Researcher: The surface this nanobody covers is a largely hydrophobic, helical face of a DUF3630 family protein from Moritella, along with a neighboring loop.

The target, possibly one domain of the protein, is: MNTVESVINEIMFIAISRPDAIDITVEYSGVSDSLSVKVMPRGFDYINTTTESYEAAILYRTDVWLNEPGPMQTALEAKSKILELMATSVNVGVAA

The starting nanobody, numbered sequentially along its chain, is: QVQLVESGGGLVQAGGSLRLSCAASGYTDGIYAMGWYRQAPGKERELVAGINVSDGRTYYADSVKGRFTISRDNAKNTVYLQMNSLKPEDTAVYYCAALANIDGFEIYWGQGTQVTVSS

Modelled complex:
Amino acid sequence: MNTVESVINEIMFIAISRPDAIDITVEYSGVSDSLSVKVMPRGFDYINTTTESYEAAILYRTDVWLNEPGPMQTALEAKSKILELMATSVNVGVAA
Amino acid sequence: QVQLVESGGGLVQAGGSLRLSCAASGYTDGIYAMGWYRQAPGKERELVAGINVSDGRTYYADSVKGRFTISRDNAKNTVYLQMNSLKPEDTAVYYCAALANIDGFEIYWGQGTQVTVSS
Repeated sequence: MNTVESVINEIMFIAISRPDAIDITVEYSGVSDSLSVKVMPRGFDYINTTTESYEAAILYRTDVWLNEPGPMQTALEAKSKILELMATSVNVGVAA
Repeated sequence: QVQLVESGGGLVQAGGSLRLSCAASGYTDGIYAMGWYRQAPGKERELVAGINVSDGRTYYADSVKGRFTISRDNAKNTVYLQMNSLKPEDTAVYYCAALANIDGFEIYWGQGTQVTVSS
């Protein structure tokens, strides 16, 4: 039941929800057999940024290497972190 | 506390069409996304299509792009999957899914509906 691919599919489904505070990017590469997950603040200005400013703005980034040891742990951590970031943005709005 | 009920599955010949429905009930105010997964015998469950409840943005797996269309009826908390140009490879149990924040964010699943495409 809990395979790396199933966790990846859950992450994709969560990304569809498009939470108000963050942008979730998920990209699969068949060449490297890897999944790239990156979370940015919603509204980040990609046009007027530097590489340094862009890298400093990343809220979460990981690569899940499917052909290496440990991809399940990395995928589960990614799912957990994404859900945490989503909950934080909802709770901040409610607590205000 | 979210209940998802699928309908519309069945047997169809290759090239044919089916329309699946999924009605959400219970605590539906917390639903952020709805979608369809499928699981063929001996394979993992895979995401087929999804729709953002608030803005209607959609997602499709590459294997179904151009053939399947997801849509929703906002008033009924119901999503649909229109499946056209069906292939034997589309044979699977199709599951409705919802991402909801009731007591934390979780994915909720329906019981599934069988789609069989004969050649």

How do they fit together?

Modeller: Everything I say about structure and binding is a model's prediction, with no laboratory measurement behind it. Target F13 lies among binder A33, Y37, L47, A97, L99 and I107. CDR2 meets target I16, S17 and R18, while CDR3 reaches a second helical patch from target L83 to V90.

Researcher: The first step is D55N/L99I. In CDR2, D55 forms a salt bridge with target R18, and in CDR3, L99 rests against target F13 and I14. What happens?

Modeller: It ranks worse, and the start remains the running best. The model cannot place the variant reliably. Asparagine gives up the bridge's charge and isoleucine branches closer to the backbone, so either swap could be responsible.

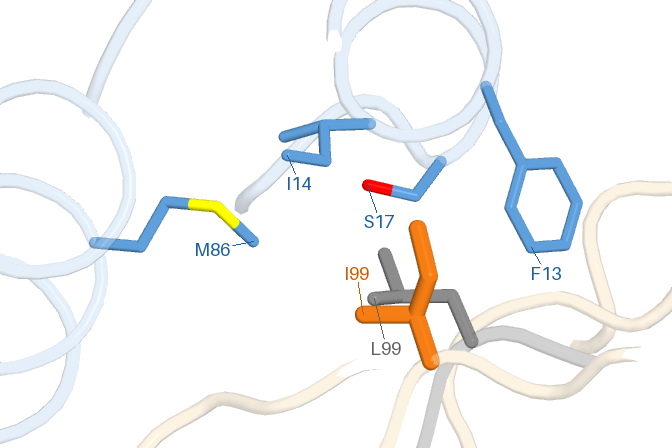
L99I beside target F13, I14, S17 and M86, with the old side chain gray, the new one orange and target residues blue. Only one of the repeated predictions is pictured each time, with dashes for its possible hydrogen bonds; only those that persist from model to model count as bonds in the text.

Researcher: What about Y59G/F105A? Y59 in CDR2 covers target M12 and I16, and F105 in CDR3 lies across target L83, M86, A87 and V90.

Modeller: That is computed to be unfavorable, with no trustworthy binding arrangement. Removing both rings probably leaves two hydrophobic patches uncovered, though their separate costs are unknown.

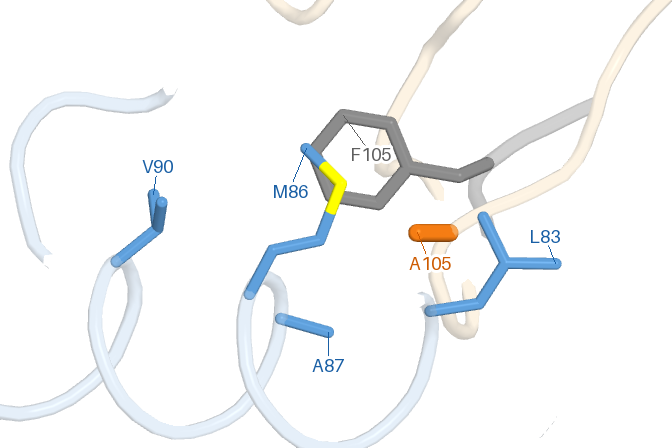
F105A with target L83, M86, A87 and V90.

Researcher: Now N52F/L99M. N52 in CDR2 hydrogen-bonds to the backbone of target I16 and S17, and L99 touches target F13 and I14.

Modeller: The pair is less likely to bind, by the model, and its position is uncertain. A phenyl ring cannot supply those hydrogen bonds and may crowd the backbone. The more flexible methionine could also contribute.

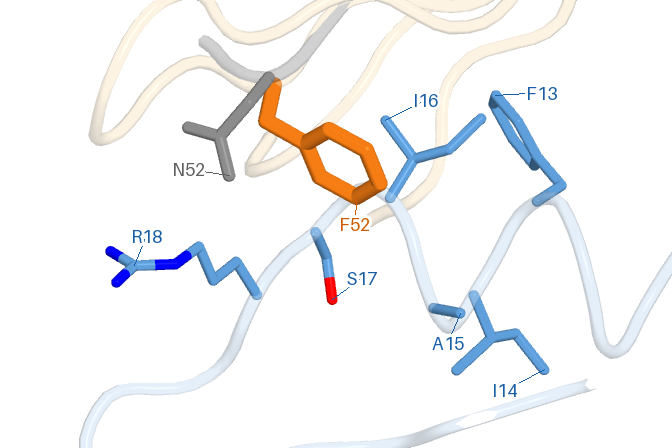
N52F laid onto the earlier design's pose, near target I16, S17 and R18.

Researcher: And I51L/L99Y? I51 in CDR2 only grazes target I16, while L99 has its contacts with target F13 and I14.

Modeller: This ranks worse than the start, without a dependable pose. Tyrosine may be too bulky for leucine's place, but I51L could instead disturb how CDR2 is supported.

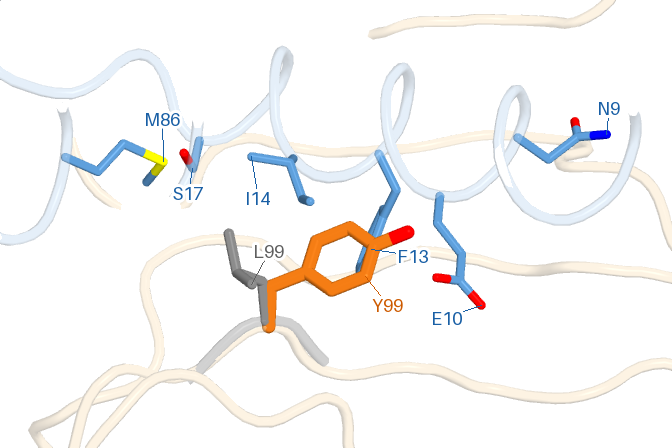
L99Y overlaid on the earlier pose, with target E10, F13, I14 and M86.

Researcher: Take S54R/R57F, both in CDR2. S54 makes no lasting contact. R57 hydrogen-bonds to the backbone of target I16 and lies against target R18, a like charge.

Modeller: The modelled interface improves, and both swaps enter the running best. R54 forms a salt bridge with target D20. F57 loses the hydrogen bond but stays against R18, and binder W109 picks up a contact with target E10. The likely gain is a better charge match, with an attraction added and a repulsion removed, though I cannot divide the credit.

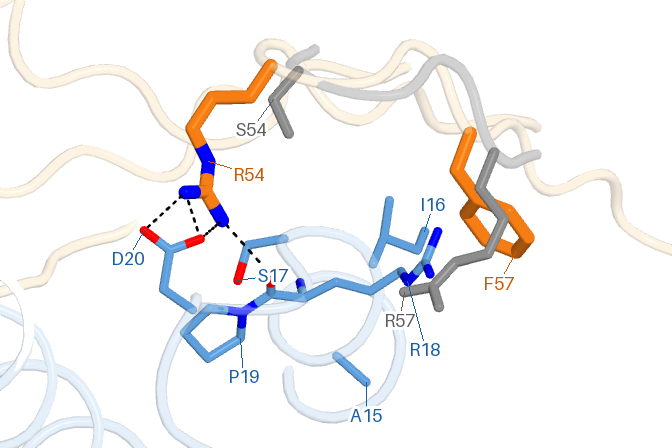
S54R and R57F along target I16, S17, R18, P19 and D20.

Researcher: From there, what does A33W/D55Y do? A33 in CDR1 sits against target F13 and S17, and D55 pairs with target R18.

Modeller: It is expected to reduce affinity sharply, and the model finds no convincing complex. Tryptophan probably overfills a space that suits alanine, while tyrosine cannot keep the salt bridge.

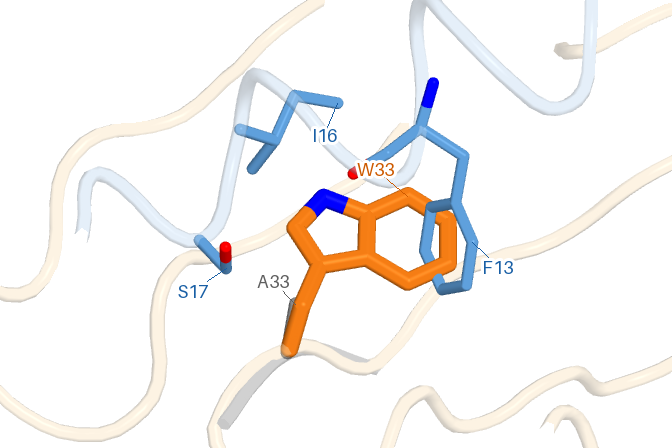
A33W superimposed on the earlier pose, facing target F13, I16 and S17.

Researcher: How about I107D alone? This CDR3 isoleucine touches target E10, F13 and I14.

Modeller: The modelled interface deteriorates badly, leaving no reliable pose. Here one swap accounts for the loss. Aspartate presumably puts a charge against hydrophobic F13 and I14, with repulsion from E10 as well.

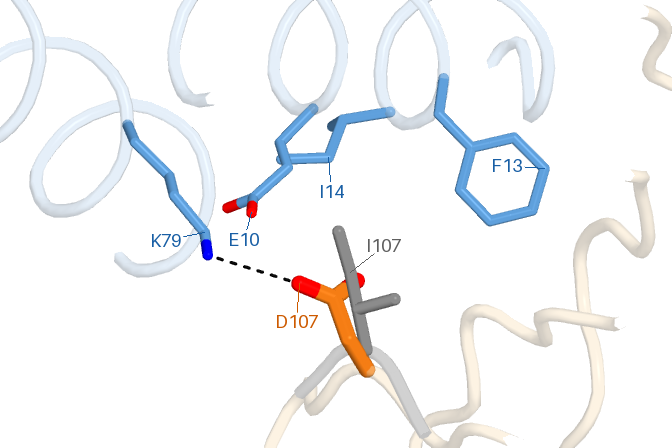
I107D among target E10, F13, I14 and K79.

Researcher: Consider A97F/N101V in CDR3. A97 contacts target F13, and N101 just brushes target V90.

Modeller: That ranks far worse, and its placement is unresolved. I suspect a second ring has no room where F13 already meets alanine, although N101V might also alter the loop.

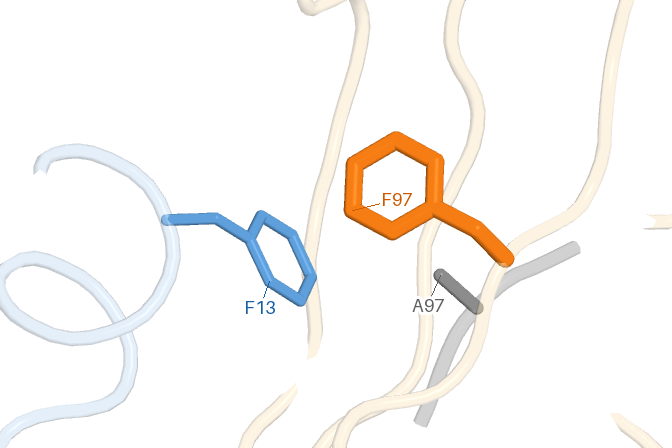
A97F next to target F13.

Researcher: Then L99F/F105N. In the running best, L99 touches target I14, and F105 covers target L83, M86, A87 and V90.

Modeller: This is computed to be strongly unfavorable, and no credible pose emerges. Small, polar asparagine seems a poor cover for that hydrophobic patch, as alanine may have been. A ring at 99 could add crowding.

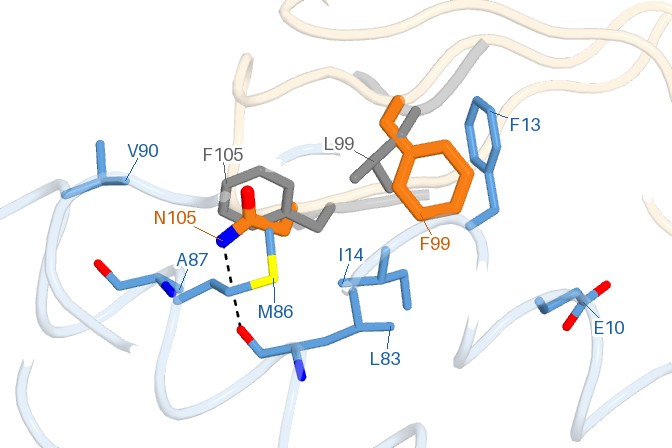
L99F and F105N with target F13, I14, L83, M86, A87 and V90.

Researcher: What of N52S? N52 lies against target S17 and hydrogen-bonds to the backbone of both I16 and S17.

Modeller: It is expected to enhance affinity greatly, so S52 joins R54 and F57 in the running best. Serine keeps the S17 contact and hydrogen bond but drops the bond to I16. Around it, binder R54 gains close contact with target D20, D55 with target R18, and F57 with target I16, while W109 leaves target E10. The shorter side chain seems to let CDR2 settle closer, which would outweigh a lost hydrogen bond.

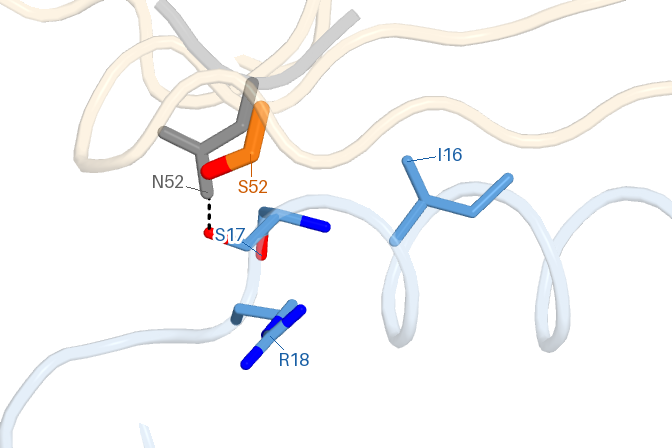
N52S beside target I16, S17 and R18.

Researcher: Next is S52N/L99N. S52 holds the backbone of target S17, and L99 leans on target F13 and I14.

Modeller: By the model, this is much less likely to bind, and it has no settled pose. Restoring asparagine at 52 undoes the previous gain. Yet that earlier design could still be placed, so L99N probably does further harm by setting a polar amide against hydrophobic residues.

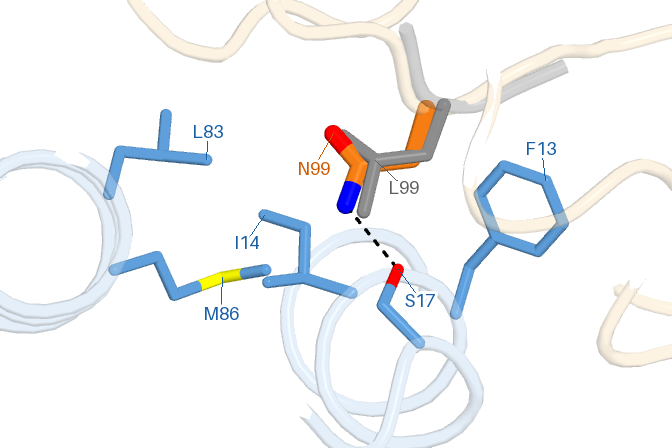
L99N with target F13, I14, S17, L83 and M86.

Researcher: And G30S, in CDR1, where the glycine has no consistent contact with the target?

Modeller: The ranking is essentially unchanged, and the running best keeps G30. Serine does not engage the target either, which probably explains the indifference.

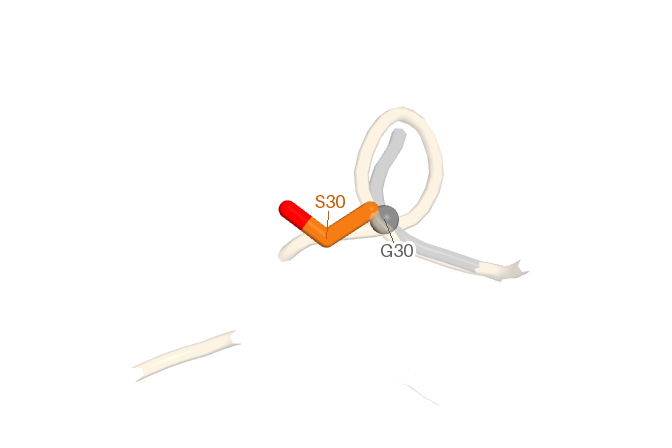
G30S, with no target residue close enough to be drawn.

Researcher: How does Y32R/S52K fare? Y32 in CDR1 lightly touches target S17, M86 and V90, and S52 bonds to the S17 backbone.

Modeller: It ranks far worse, and the model cannot dock it with confidence. Lysine may be too long for serine's place, and both swaps add positive charge to a binder facing target R18.

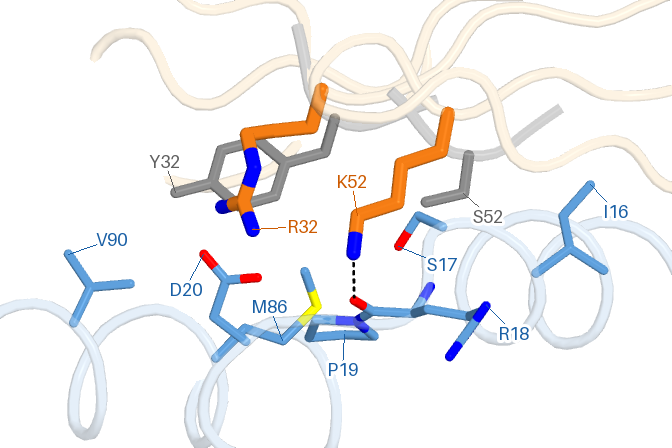
Y32R and S52K near target S17, R18, D20, M86 and V90.

Researcher: What about S52K/D55S? S52 contacts target S17, while D55 lies against target R18 and forms the salt bridge.

Modeller: The modelled interface deteriorates greatly, although there is a pose to read. K52 touches target S17 and R18 and hydrogen-bonds to their backbone, but S55 loses touch with the target. Binder R54, F57 and Y59 lose their packing against target D20, I16 and M12, respectively. New contacts from binder Y32 to target M86 and W109 to target E10 do not compensate. Plausibly, lysine props CDR2 away just as the salt bridge disappears.

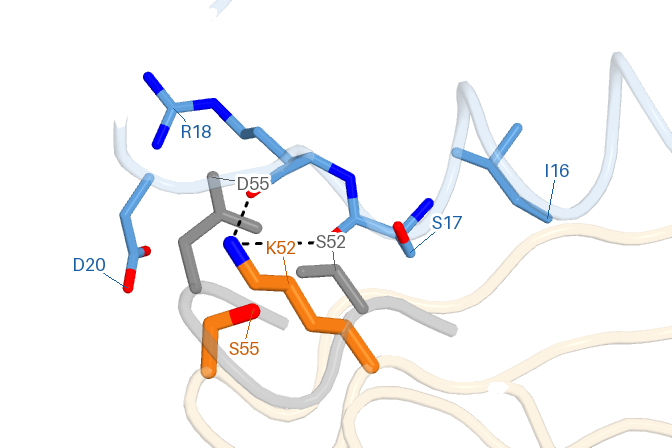
S52K and D55S with target I16, S17, R18 and D20.

Researcher: Now D55Q/F57W. D55 pairs with target R18, and F57 rests on target I16 and R18.

Modeller: The computed effect is very unfavorable. Q55 trades the salt bridge for a hydrogen bond to the R18 backbone, and W57 keeps R18 but loses I16. Binder S52 also loses its bond to target S17, and R54 its packing against target D20. The lost charge, the larger ring or both appear to unseat the loop.

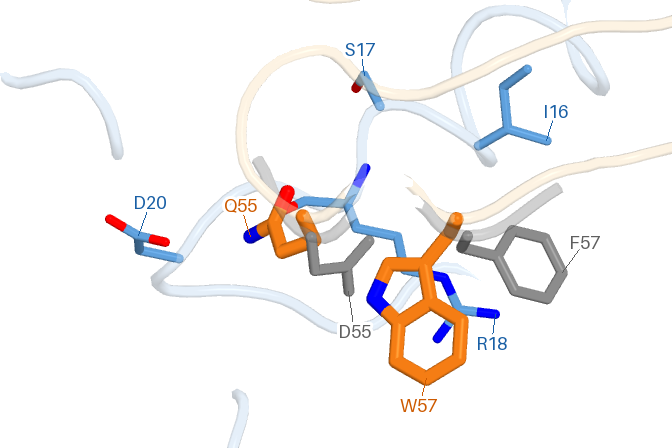
D55Q and F57W alongside target I16, S17, R18 and D20.

Researcher: And Y59W/A98H? Y59 covers target M12 and I16, and A98 in CDR3 has only a glancing contact with target F13.

Modeller: This ranks better, and both swaps are carried forward. W59 touches the same two residues, and H98 still only skims F13. The broader ring may cover M12 and I16 more fully, but the contacts do not explain the gain or show which swap supplies it.

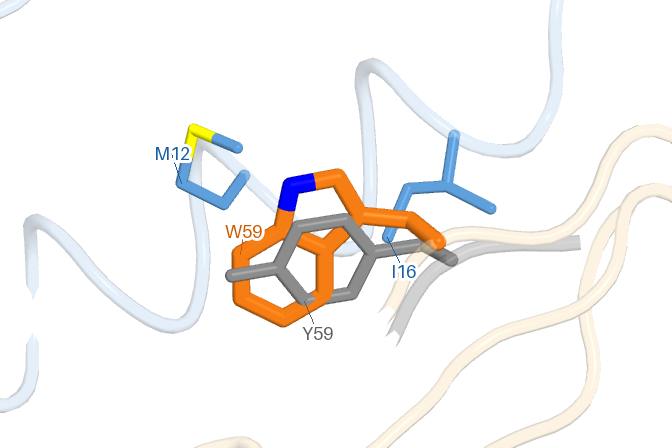
Y59W against target M12 and I16.

Researcher: Which design comes out best overall?

Modeller: That one, carrying N52S/S54R/R57F/Y59W/A98H. It ranks far better than the start, and its predicted interface is confident.

Its sequence is: QVQLVESGGGLVQAGGSLRLSCAASGYTDGIYAMGWYRQAPGKERELVAGISVRDGFTWYADSVKGRFTISRDNAKNTVYLQMNSLKPEDTAVYYCAHLANIDGFEIYWGQGTQVTVSS

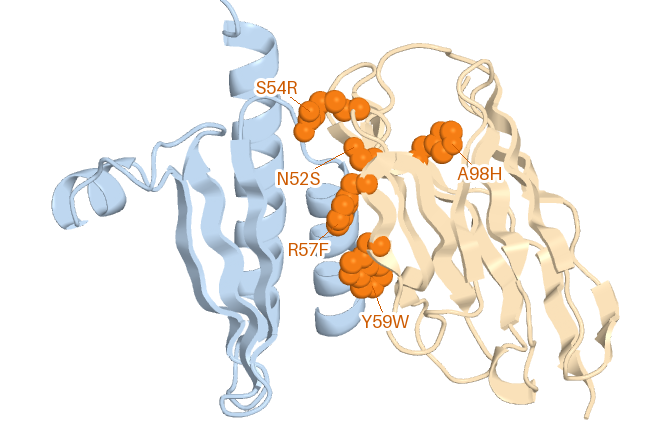
The whole final complex, with the target pale blue, the binder pale orange and side chains that differ from the start as orange spheres.

Researcher: So what does this target want from a binder?

Modeller: The predictions favor a close hydrophobic fit around target F13 and I14, with small alanines at binder 33 and 97 and aliphatic L99 and I107. Framework Y37 and L47 complete that enclosure and hydrogen-bond to target N9. Aromatic rings suit the flanking patches, with F105 over target L83, M86, A87 and V90, and W59 over target M12 and I16.

Along the target's S17 to D20 stretch, they favor a small hydrogen-bonding serine at binder 52, D55 opposite R18, R54 opposite D20, and uncharged F57 against I16 and R18.

They disfavor aspartate at binder 107, and designs with bulk at 33, 52 or 97, a replacement for L99, or the loss of D55's charge or F105's ring. Most of those warnings rest on paired swaps, so the clearest single-position evidence is for serine over asparagine at 52 and isoleucine over aspartate at 107.